Recognition of a helix and strand surface by a nanobody

A surface that mixes hydrocarbon, charge and exposed backbone poses a problem of compensation: nonpolar groups benefit from leaving water, while polar groups buried alongside them need new partners. The site studied here, on an RNA-binding protein from unclassified Candidatus Omnitrophota, presented all three across helices, strands and loops. The binder was a nanobody. All structures and binding outcomes were computed predictions, and none was measured.

Target sequence: MTRKKGKKPEEIGLIISQVIKKLDTKTHGSIEEIVQAWHNAVEAKAISHTKPVAIKKNILTIEVDSSTWLYMLSLKKKNTLLKMQKALGKEKIKDIRFRMGEIM

Starting nanobody: QVQLQESGGGLVQPGGSLRLSCAASGSISSINAMGWYRQTPGNQRELVATILSEELTLYADSLKGRFTISRENAENTVYLQMNSLKPEDTAIYYCKYVDFGPPSGPKTYWGQGTQVTVSS

The predicted pose of the binder on its target:
């Protein structure tokens, strides 16, 4: 009886804690998941010319260090976005935006 | 190889503040993330905060608003400003460095940890 009485509140608290822990773990891994998904979605040469720098309202912003790479990546945006969505989920990323920036 | 040096831990009263620092040295990649995790005895390390850039930071939801992560890119140093500290924040805080360099995939490095103790 003590086990059921003391365990019922603890069981509910444990379940809520496990849900919060899953959300924290999911959030905790999302930067690493975003960067790895980006690196898998583009050709190897593009990696050193790009850097994920923000995600707001599920729009990923990528800084690019040259106008040539920005143009080339913009041409491939639709296919790159599909790869990112397969890796991260469509709810997590809705679009990719490019801007010029310094990567080094 | 990347070496991490943590500092800034110590003993503080509830409601107080501490600032942790972690400097990365060695073979530093241009694409890396740094962050802070913490661990209490008998438990797994848990996320506190992670930063890739000033606009791409993530925090554990329970710590949002009290802790702020920042970094100085030129010095490869990450900071954790911890305000309104509570006894439950007592833990060993570990610096984490993740190298996303091309083709080998990500590689993770951990610091030795710095103790934060919050008690009256």
């Amino acid at each position: 009886m003590t086990r059921k009485k003391g365990k019922k509140p603890e069981e509910i608290g444990l379940i809520i804690s496990q849900v919060i822990k899953k959300l924290d773990t999911k959030t905790h891994g999302s930067i690493e998941e975003i960067v790895q998904a980006w690196h898998n979605a583009v050709e190897a040469k593009a990696i050193s010319h790009t850097k994920p720098v923000a995600i707001k309202k599920n729009i990923l912003t990528i800084e690019v260090d040259s106008s040539t790479w920005l143009y080339m990546l913009s041409l491939k945006k639709k296919n790159t976005l599909l790869k990112m969505q397969k890796a991260l989920g469509k709810e997590k990323i809705k679009d990719i935006r490019f801007r010029m920036g310094e990567i080094m | 190889q990347v070496q991490l040096q943590e500092s800034g831990g110590g003993l503080v009263q509830p409601g107080g503040s501490l600032r942790l620092s972690c400097a990365a040295s060695g073979s530093i990649s241009s694409i890396n993330a740094m962050g802070w995790y913490r661990q209490t005895p008998g438990n797994q390390r848990e996320l506190v905060a992670t930063i890739l850039s000033e606009e791409l930071t993530l925090y554990a939801d329970s710590l949002k608003g009290r802790f702020t992560i920042s970094r100085e890119n030129a010095e490869n140093t990450v900071y954790l400003q911890m305000n309104s500290l509570k006894p439950e924040d007592t833990a060993i805080y570990y610096c984490k460095y993740v190298d996303f360099g091309p083709p080998s995939g990500p590689k993770t490095y951990w610091g030795q940890g710095t103790q934060v103790t919050v008690s009256s």

Residues were numbered sequentially along each chain, not by an antibody scheme. Each variant carried one substitution in the parent, meaning the best nanobody up to that point. Most starting contacts came from the second and third complementarity-determining regions, CDR2 and CDR3.

There was reason to expect that p.Phe100Tyr, in CDR3, made binding to the target weaker. The phenylalanine had rested against target Glu32 and Val35, whereas the tyrosine variant could not be placed reliably. The added hydroxyl may have been costly to accommodate against this helix. The parent was kept.

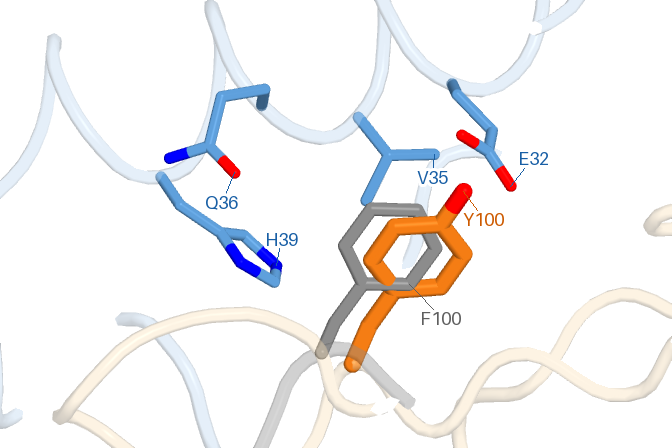
The p.Phe100Tyr substitution, with the old side chain in gray, the new one in orange, and target Glu32, Val35, Gln36 and His39 in blue. The close-ups each come from a single predicted structure, whose polar contacts are dashed; the text follows the consensus of the predictions, so the two can differ.

The p.Ser53Thr variant, altered in CDR2, showed improved predicted binding. Serine had formed a hydrogen bond to the backbone of target Val53. Threonine preserved that bond and also packed against the valine, with a shift in the nanobody's position. Its extra methyl group probably supplied nonpolar contact at no cost to the polar one. This variant became the parent.

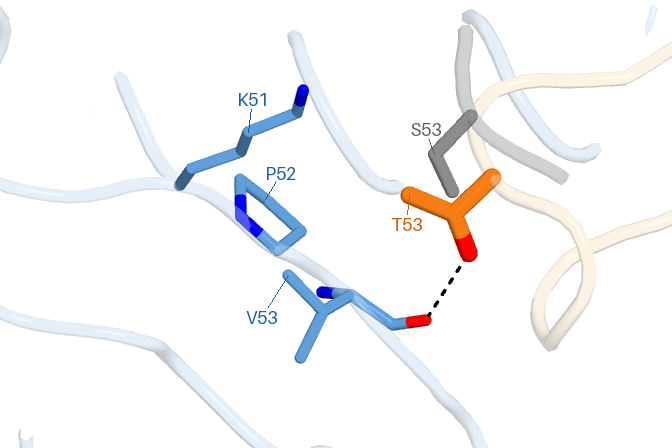
The p.Ser53Thr substitution beside target Lys51, Pro52 and Val53.

Upon p.Phe100Asn, the complex was predicted to form far less readily. The ring's contacts with target Glu32 and Val35 gave way to an uncertain binding geometry. A small polar amide was presumably a poor replacement for a broad nonpolar face, and phenylalanine was retained.

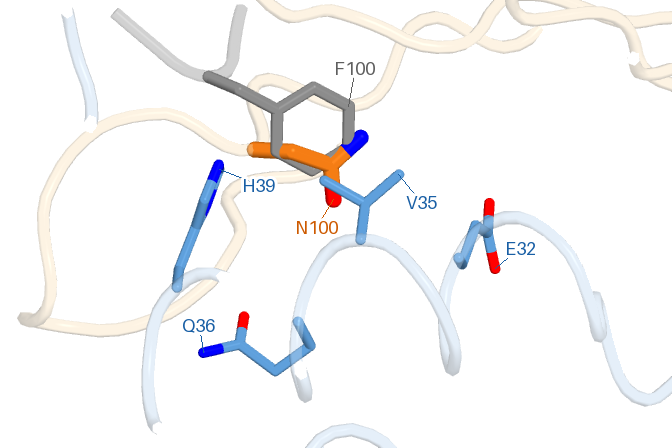
The p.Phe100Asn substitution with target Glu32, Val35, Gln36 and His39.

With the parent as the baseline, p.Leu56Lys in CDR2 greatly lowered computed affinity. Leucine had nestled among target Ile31, Pro52, Val53, Ala54 and Ile55, and no dependable arrangement emerged with lysine. Such nonpolar surroundings probably offered a charged amine little in exchange for its water. The substitution was discarded.

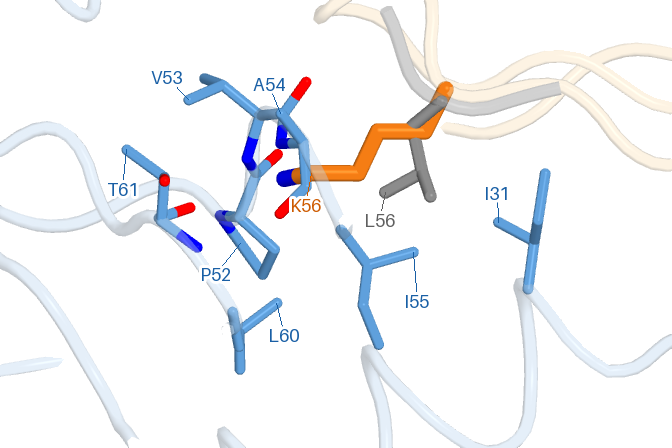
The p.Leu56Lys variant laid onto the parent's pose, with target Ile31, Pro52, Val53, Ala54, Ile55, Leu60 and Thr61.

Modelled binding by the p.Ala33Tyr variant, altered in CDR1, trailed that of the parent by a wide margin. Alanine had only grazed target Ile31. Tyrosine lay against target Ile31 and Glu32 and hydrogen-bonded to the latter, but the nanobody moved and its Val98 lost contact with that glutamate. The bulky ring apparently made its local contacts at the expense of the overall fit, and alanine stayed.

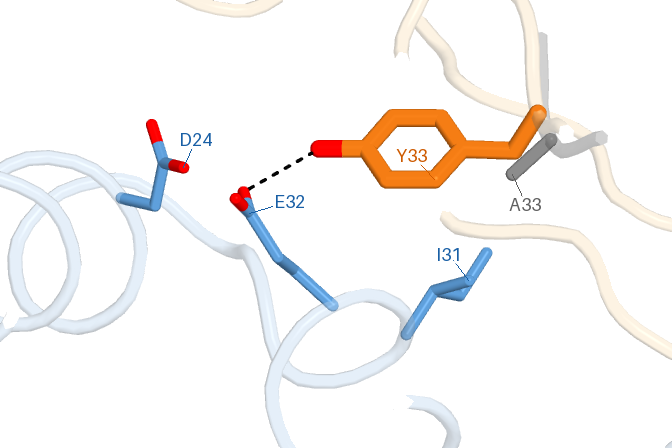
The p.Ala33Tyr substitution near target Asp24, Ile31 and Glu32.

There was reason to expect that p.Pro106Thr, in CDR3, made binding neither stronger nor weaker. Proline had packed against target Gln36, and threonine formed a hydrogen bond to the same residue. Because a new hydrogen bond replaces bonds to water, the exchange may have brought little net benefit. It was not carried forward.

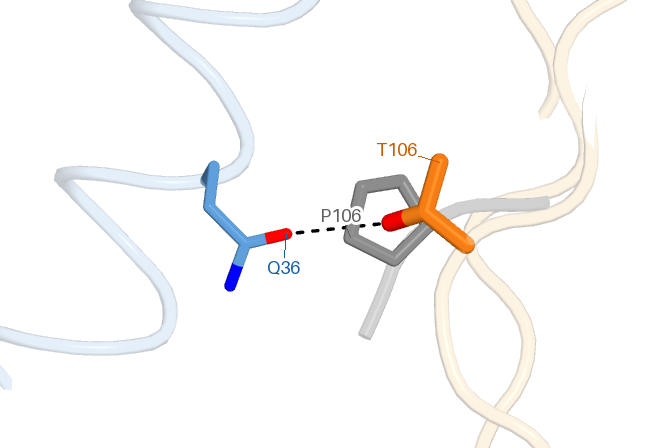
The p.Pro106Thr substitution beside target Gln36.

The p.Leu56Asn variant showed sharply reduced binding in the predictions. Leucine had bridged target Ile31 and the stretch from Pro52 to Ile55, but the asparagine variant had no well-defined placement. Asparagine being neutral and of roughly similar size, the result suggested that polarity was unwelcome here even without a charge. Leucine was kept.

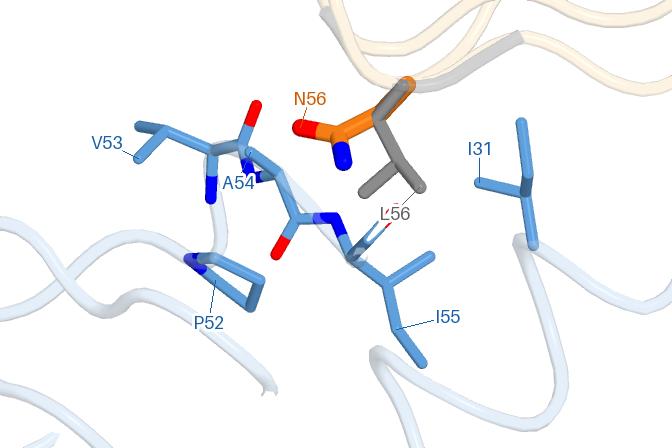
The p.Leu56Asn variant laid onto the parent's pose, with target Ile31 and Pro52 through Ile55.

Upon p.Lys96His, at the base of CDR3, the modelled complex formed much less readily. Lysine had made a salt bridge with target Glu32, while the contacts of histidine could not be assigned with confidence. The shorter, mostly neutral imidazole was unlikely to reproduce the ion pair, and the variant was set aside.

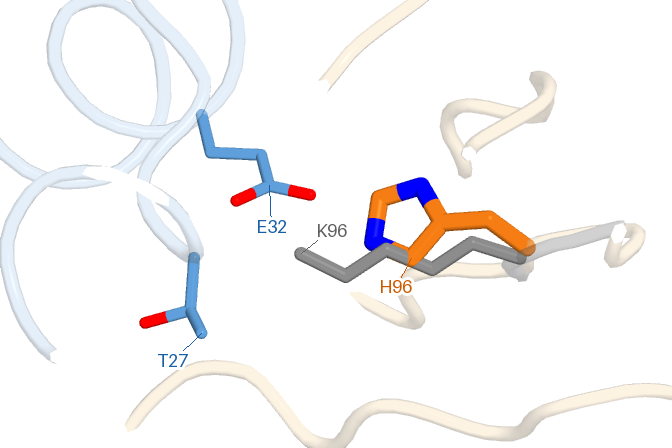
The p.Lys96His variant laid onto the parent's pose, with target Thr27 and Glu32.

Relative to the parent, p.Leu52Phe in CDR2 lowered predicted affinity severely. Leucine had touched target Val35 and Pro52, between helix and strand, and phenylalanine yielded no trustworthy complex. Since both side chains are nonpolar, the likely difficulty was the size and rigidity of the ring. The parent stood.

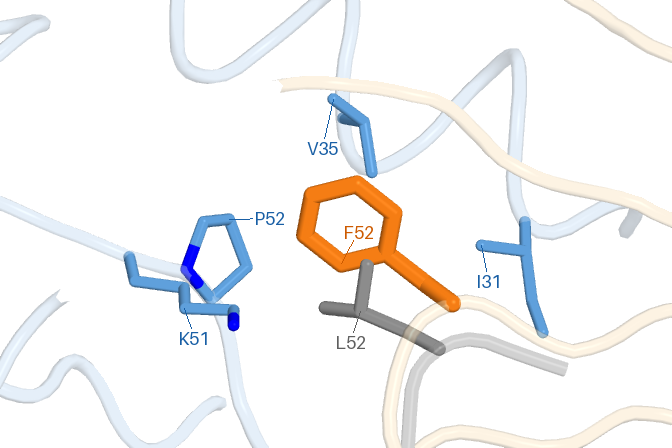
The p.Leu52Phe substitution among target Ile31, Val35, Lys51 and Pro52.

Computed binding by the p.Thr50Arg variant, altered in CDR2, fell short of the parent's. Threonine had rested on target Ile31, whereas arginine formed a salt bridge with target Glu32. The nanobody shifted, and its Leu56 lost contact with target Ile31, Pro52 and Ala54. The ion pair seemingly did not repay the lost packing, so threonine remained.

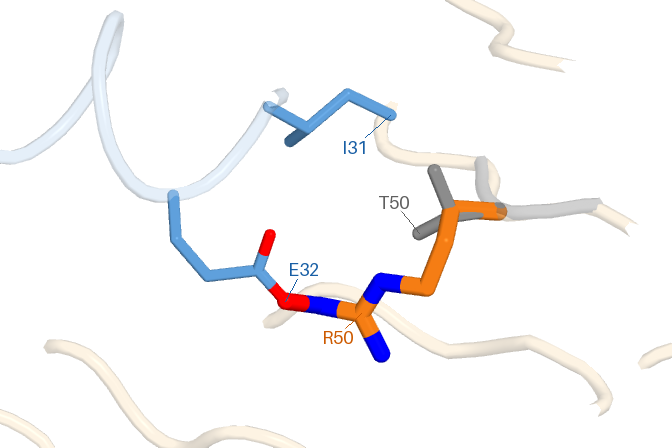
The p.Thr50Arg substitution, with the parent laid onto the variant's pose beside target Ile31 and Glu32.

The CDR1 substitution p.Ile31Asn was expected to make binding weaker. The nanobody's isoleucine had leaned on target Lys51; asparagine instead hydrogen-bonded to target His39 in an altered pose. Lysine offers a sizeable hydrocarbon stem, and packing there may have been worth more than the new polar contact. The substitution was dropped.

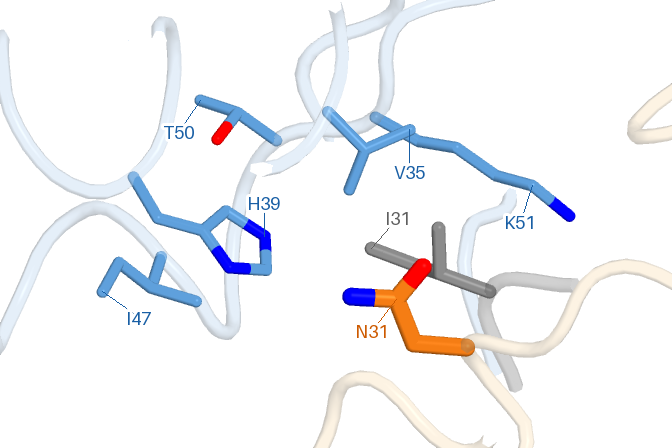
The p.Ile31Asn substitution with target Val35, His39, Ile47, Thr50 and Lys51.

The p.Glu55Met variant, altered in CDR2, showed reduced predicted binding. Glutamate had both touched target Ala54 and formed a salt bridge with target Arg99. Methionine preserved only the alanine contact, which pointed to the charge pairing as a useful part of this position's contribution. Glutamate was retained.

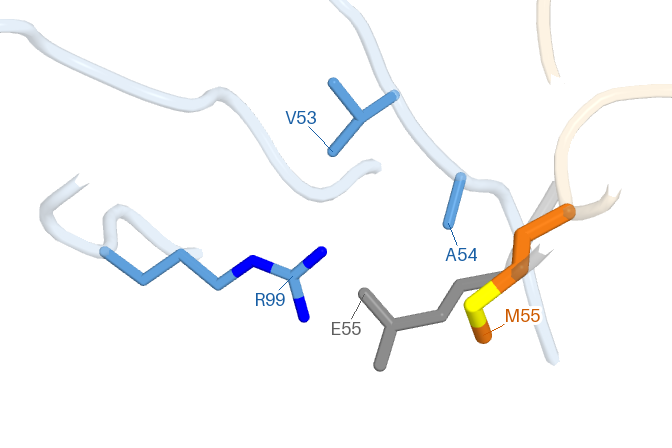
The p.Glu55Met substitution near target Val53, Ala54 and Arg99.

Upon p.Leu52Gln, the complex was computed to form far less readily. No reliable geometry replaced the packing of leucine against target Val35 and Pro52, whose side chains could not satisfy an amide. Together with the phenylalanine result, this suggested a need for both aliphatic shape and nonpolar character. Leucine stayed.

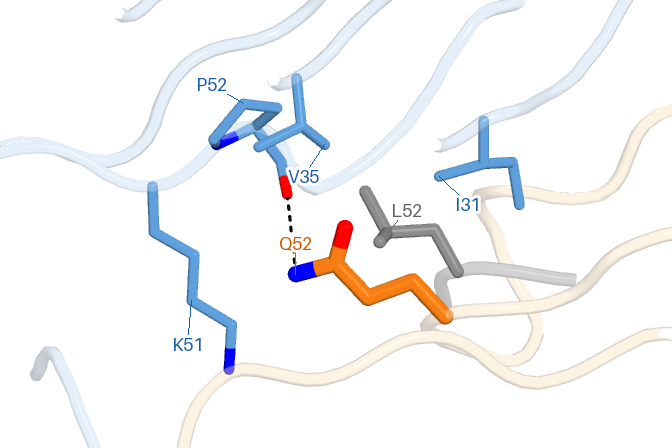
The p.Leu52Gln substitution among target Ile31, Val35, Lys51 and Pro52.

With the parent as the baseline, p.Thr53His greatly lowered modelled affinity. Threonine had packed against target Val53 and bonded to its backbone, whereas the histidine variant's position was uncertain. Although imidazole can form hydrogen bonds, it was probably too large for a spot that suited serine and threonine. The variant was not adopted.

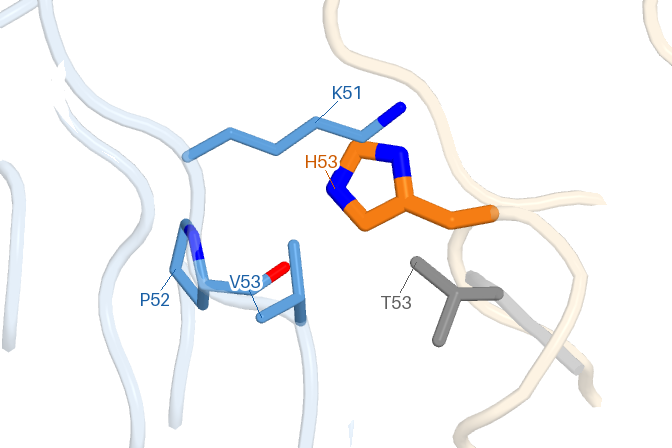
The p.Thr53His variant laid onto the parent's pose, with target Lys51, Pro52 and Val53.

Predicted binding by the p.Phe100Val variant lagged far behind that of the parent. Valine still touched target Glu32 and Val35, but the pose changed, separating nanobody Ile31 from target Lys51 and nanobody Leu52 from target Pro52. The shorter side chain may have reached the helix only by displacing the other loops. Nonpolar character alone appeared insufficient, and phenylalanine was kept.

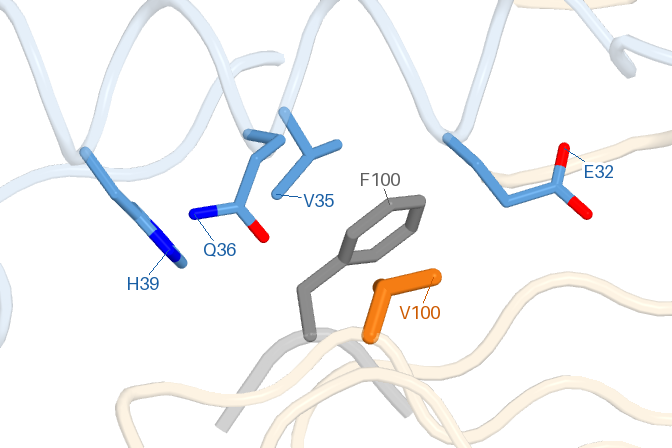
The p.Phe100Val substitution with target Glu32, Val35, Gln36 and His39.

There was reason to expect that p.Val98Phe, in CDR3, weakened binding. Both side chains lay against target Glu32, although the nanobody sat differently with the larger one. The contacts gave no clear explanation for the loss, and valine remained.

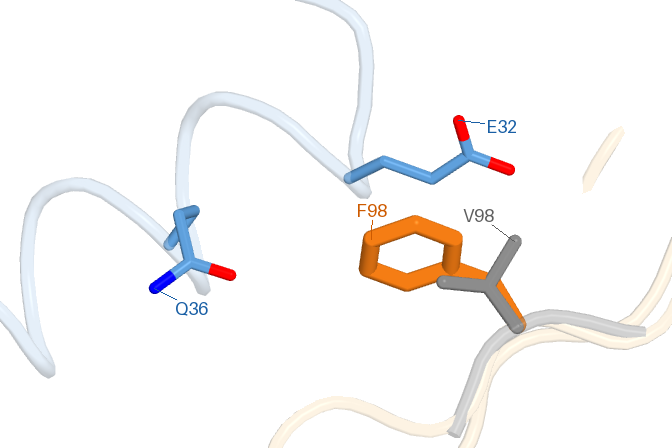
The p.Val98Phe substitution, with the parent laid onto the variant's pose beside target Glu32 and Gln36.

The p.Leu58Asn variant, altered in CDR2, showed improved computed binding. Leucine had packed against target Ser30 and Ile31. Asparagine maintained the isoleucine contact and formed a hydrogen bond with the serine. An amide plausibly suited this boundary between polar and nonpolar surface better than hydrocarbon did. The variant became the parent, carrying Asn58 alongside Thr53.

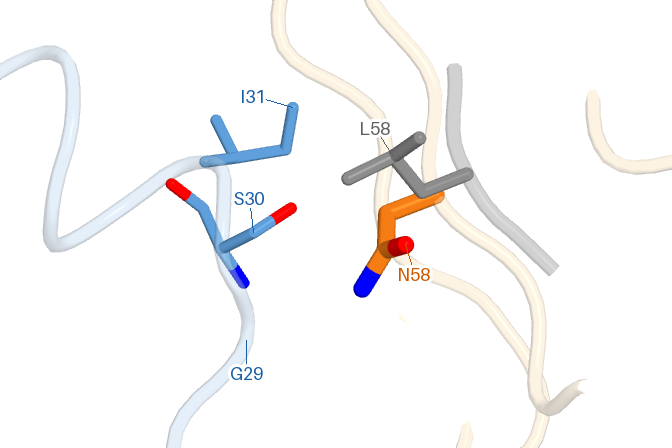
The p.Leu58Asn substitution near target Gly29, Ser30 and Ile31.

Upon p.Gly101Leu, in CDR3, the complex was predicted to form more readily. Neither residue made a persistent contact with the target. Elsewhere, nanobody Ser30 gained a backbone hydrogen bond to target Lys51, and nanobody Leu52 exchanged its contact with target Pro52 for one with that lysine. Replacing a flexible glycine may have changed the loop's preferred shape, though the contacts did not establish a mechanism. The substitution was carried forward.

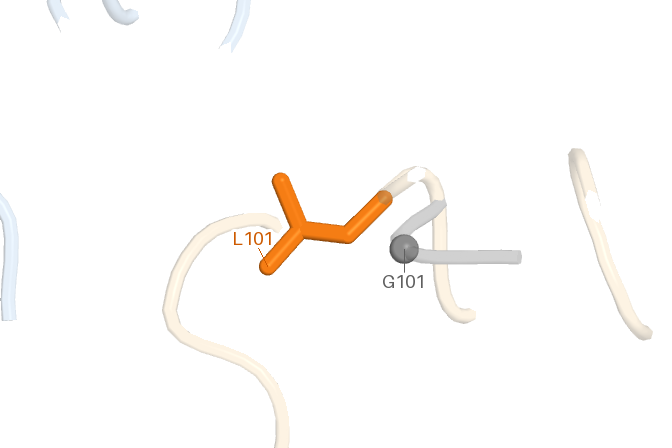
The p.Gly101Leu substitution, with no target residue close enough to be drawn.

Against this parent, p.Lys96Asn lowered predicted affinity. The salt bridge from lysine to target Glu32 disappeared, and asparagine found no lasting partner on the target. As with histidine, the loss of reach and positive charge was the likely cause. Lysine was retained.

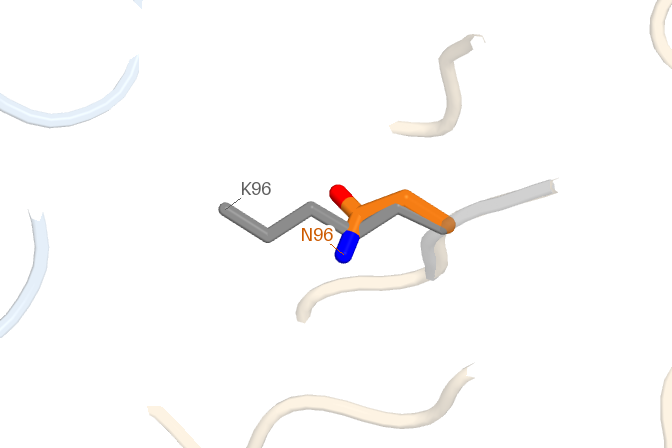
The p.Lys96Asn substitution, with the parent laid onto the variant's pose and no target residue near enough to be drawn.

The best design combined p.Ser53Thr, p.Leu58Asn and p.Gly101Leu. Its predicted binding was far better than that of the starting nanobody, and its interface was modelled with confidence.

Final nanobody: QVQLQESGGGLVQPGGSLRLSCAASGSISSINAMGWYRQTPGNQRELVATILTEELTNYADSLKGRFTISRENAENTVYLQMNSLKPEDTAIYYCKYVDFLPPSGPKTYWGQGTQVTVSS

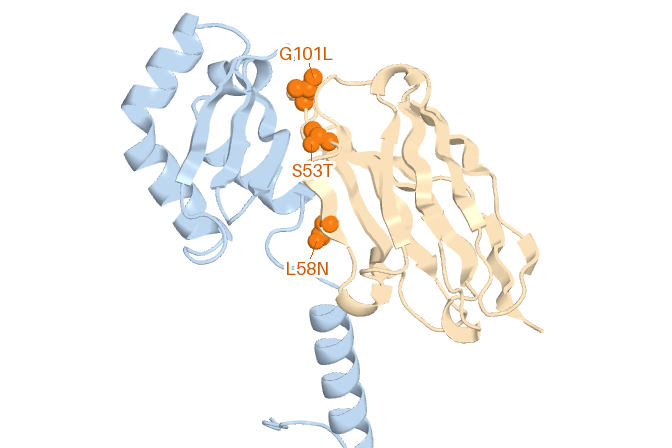
The whole final complex, with the target in pale blue, the nanobody in pale orange and the side chains that differ from the start as orange spheres.

For this target, the predictions favored a closely fitted nonpolar core. Nanobody Leu56 lay between target Ile31 and the Pro52 to Ile55 strand, nanobody Leu52 finished against target Ile31 and Lys51, and the phenyl ring of nanobody Phe100 covered target Glu32 and Val35. Complementary charges flanked this core, with nanobody Lys96 paired to target Glu32, and nanobody Glu55 to target Arg99 and, in the final complex, Lys56. A small hydroxyl-bearing residue, preferably threonine, suited nanobody position 53 next to the strand backbone. Asparagine was preferred at nanobody position 58, although only its contact with target Ile31 persisted in the final model, and leucine at position 101 appeared to help indirectly.

The predictions disfavored polar replacements at nanobody positions 31, 52, 56 and 100, bulky rings at 33, 52, 53 and 98, a smaller side chain at 100, and loss of charge at 55 or 96. They also argued against valuing a new hydrogen bond or salt bridge for its own sake: those gained at nanobody positions 31, 33 and 50 each came with lost packing and weaker modelled binding.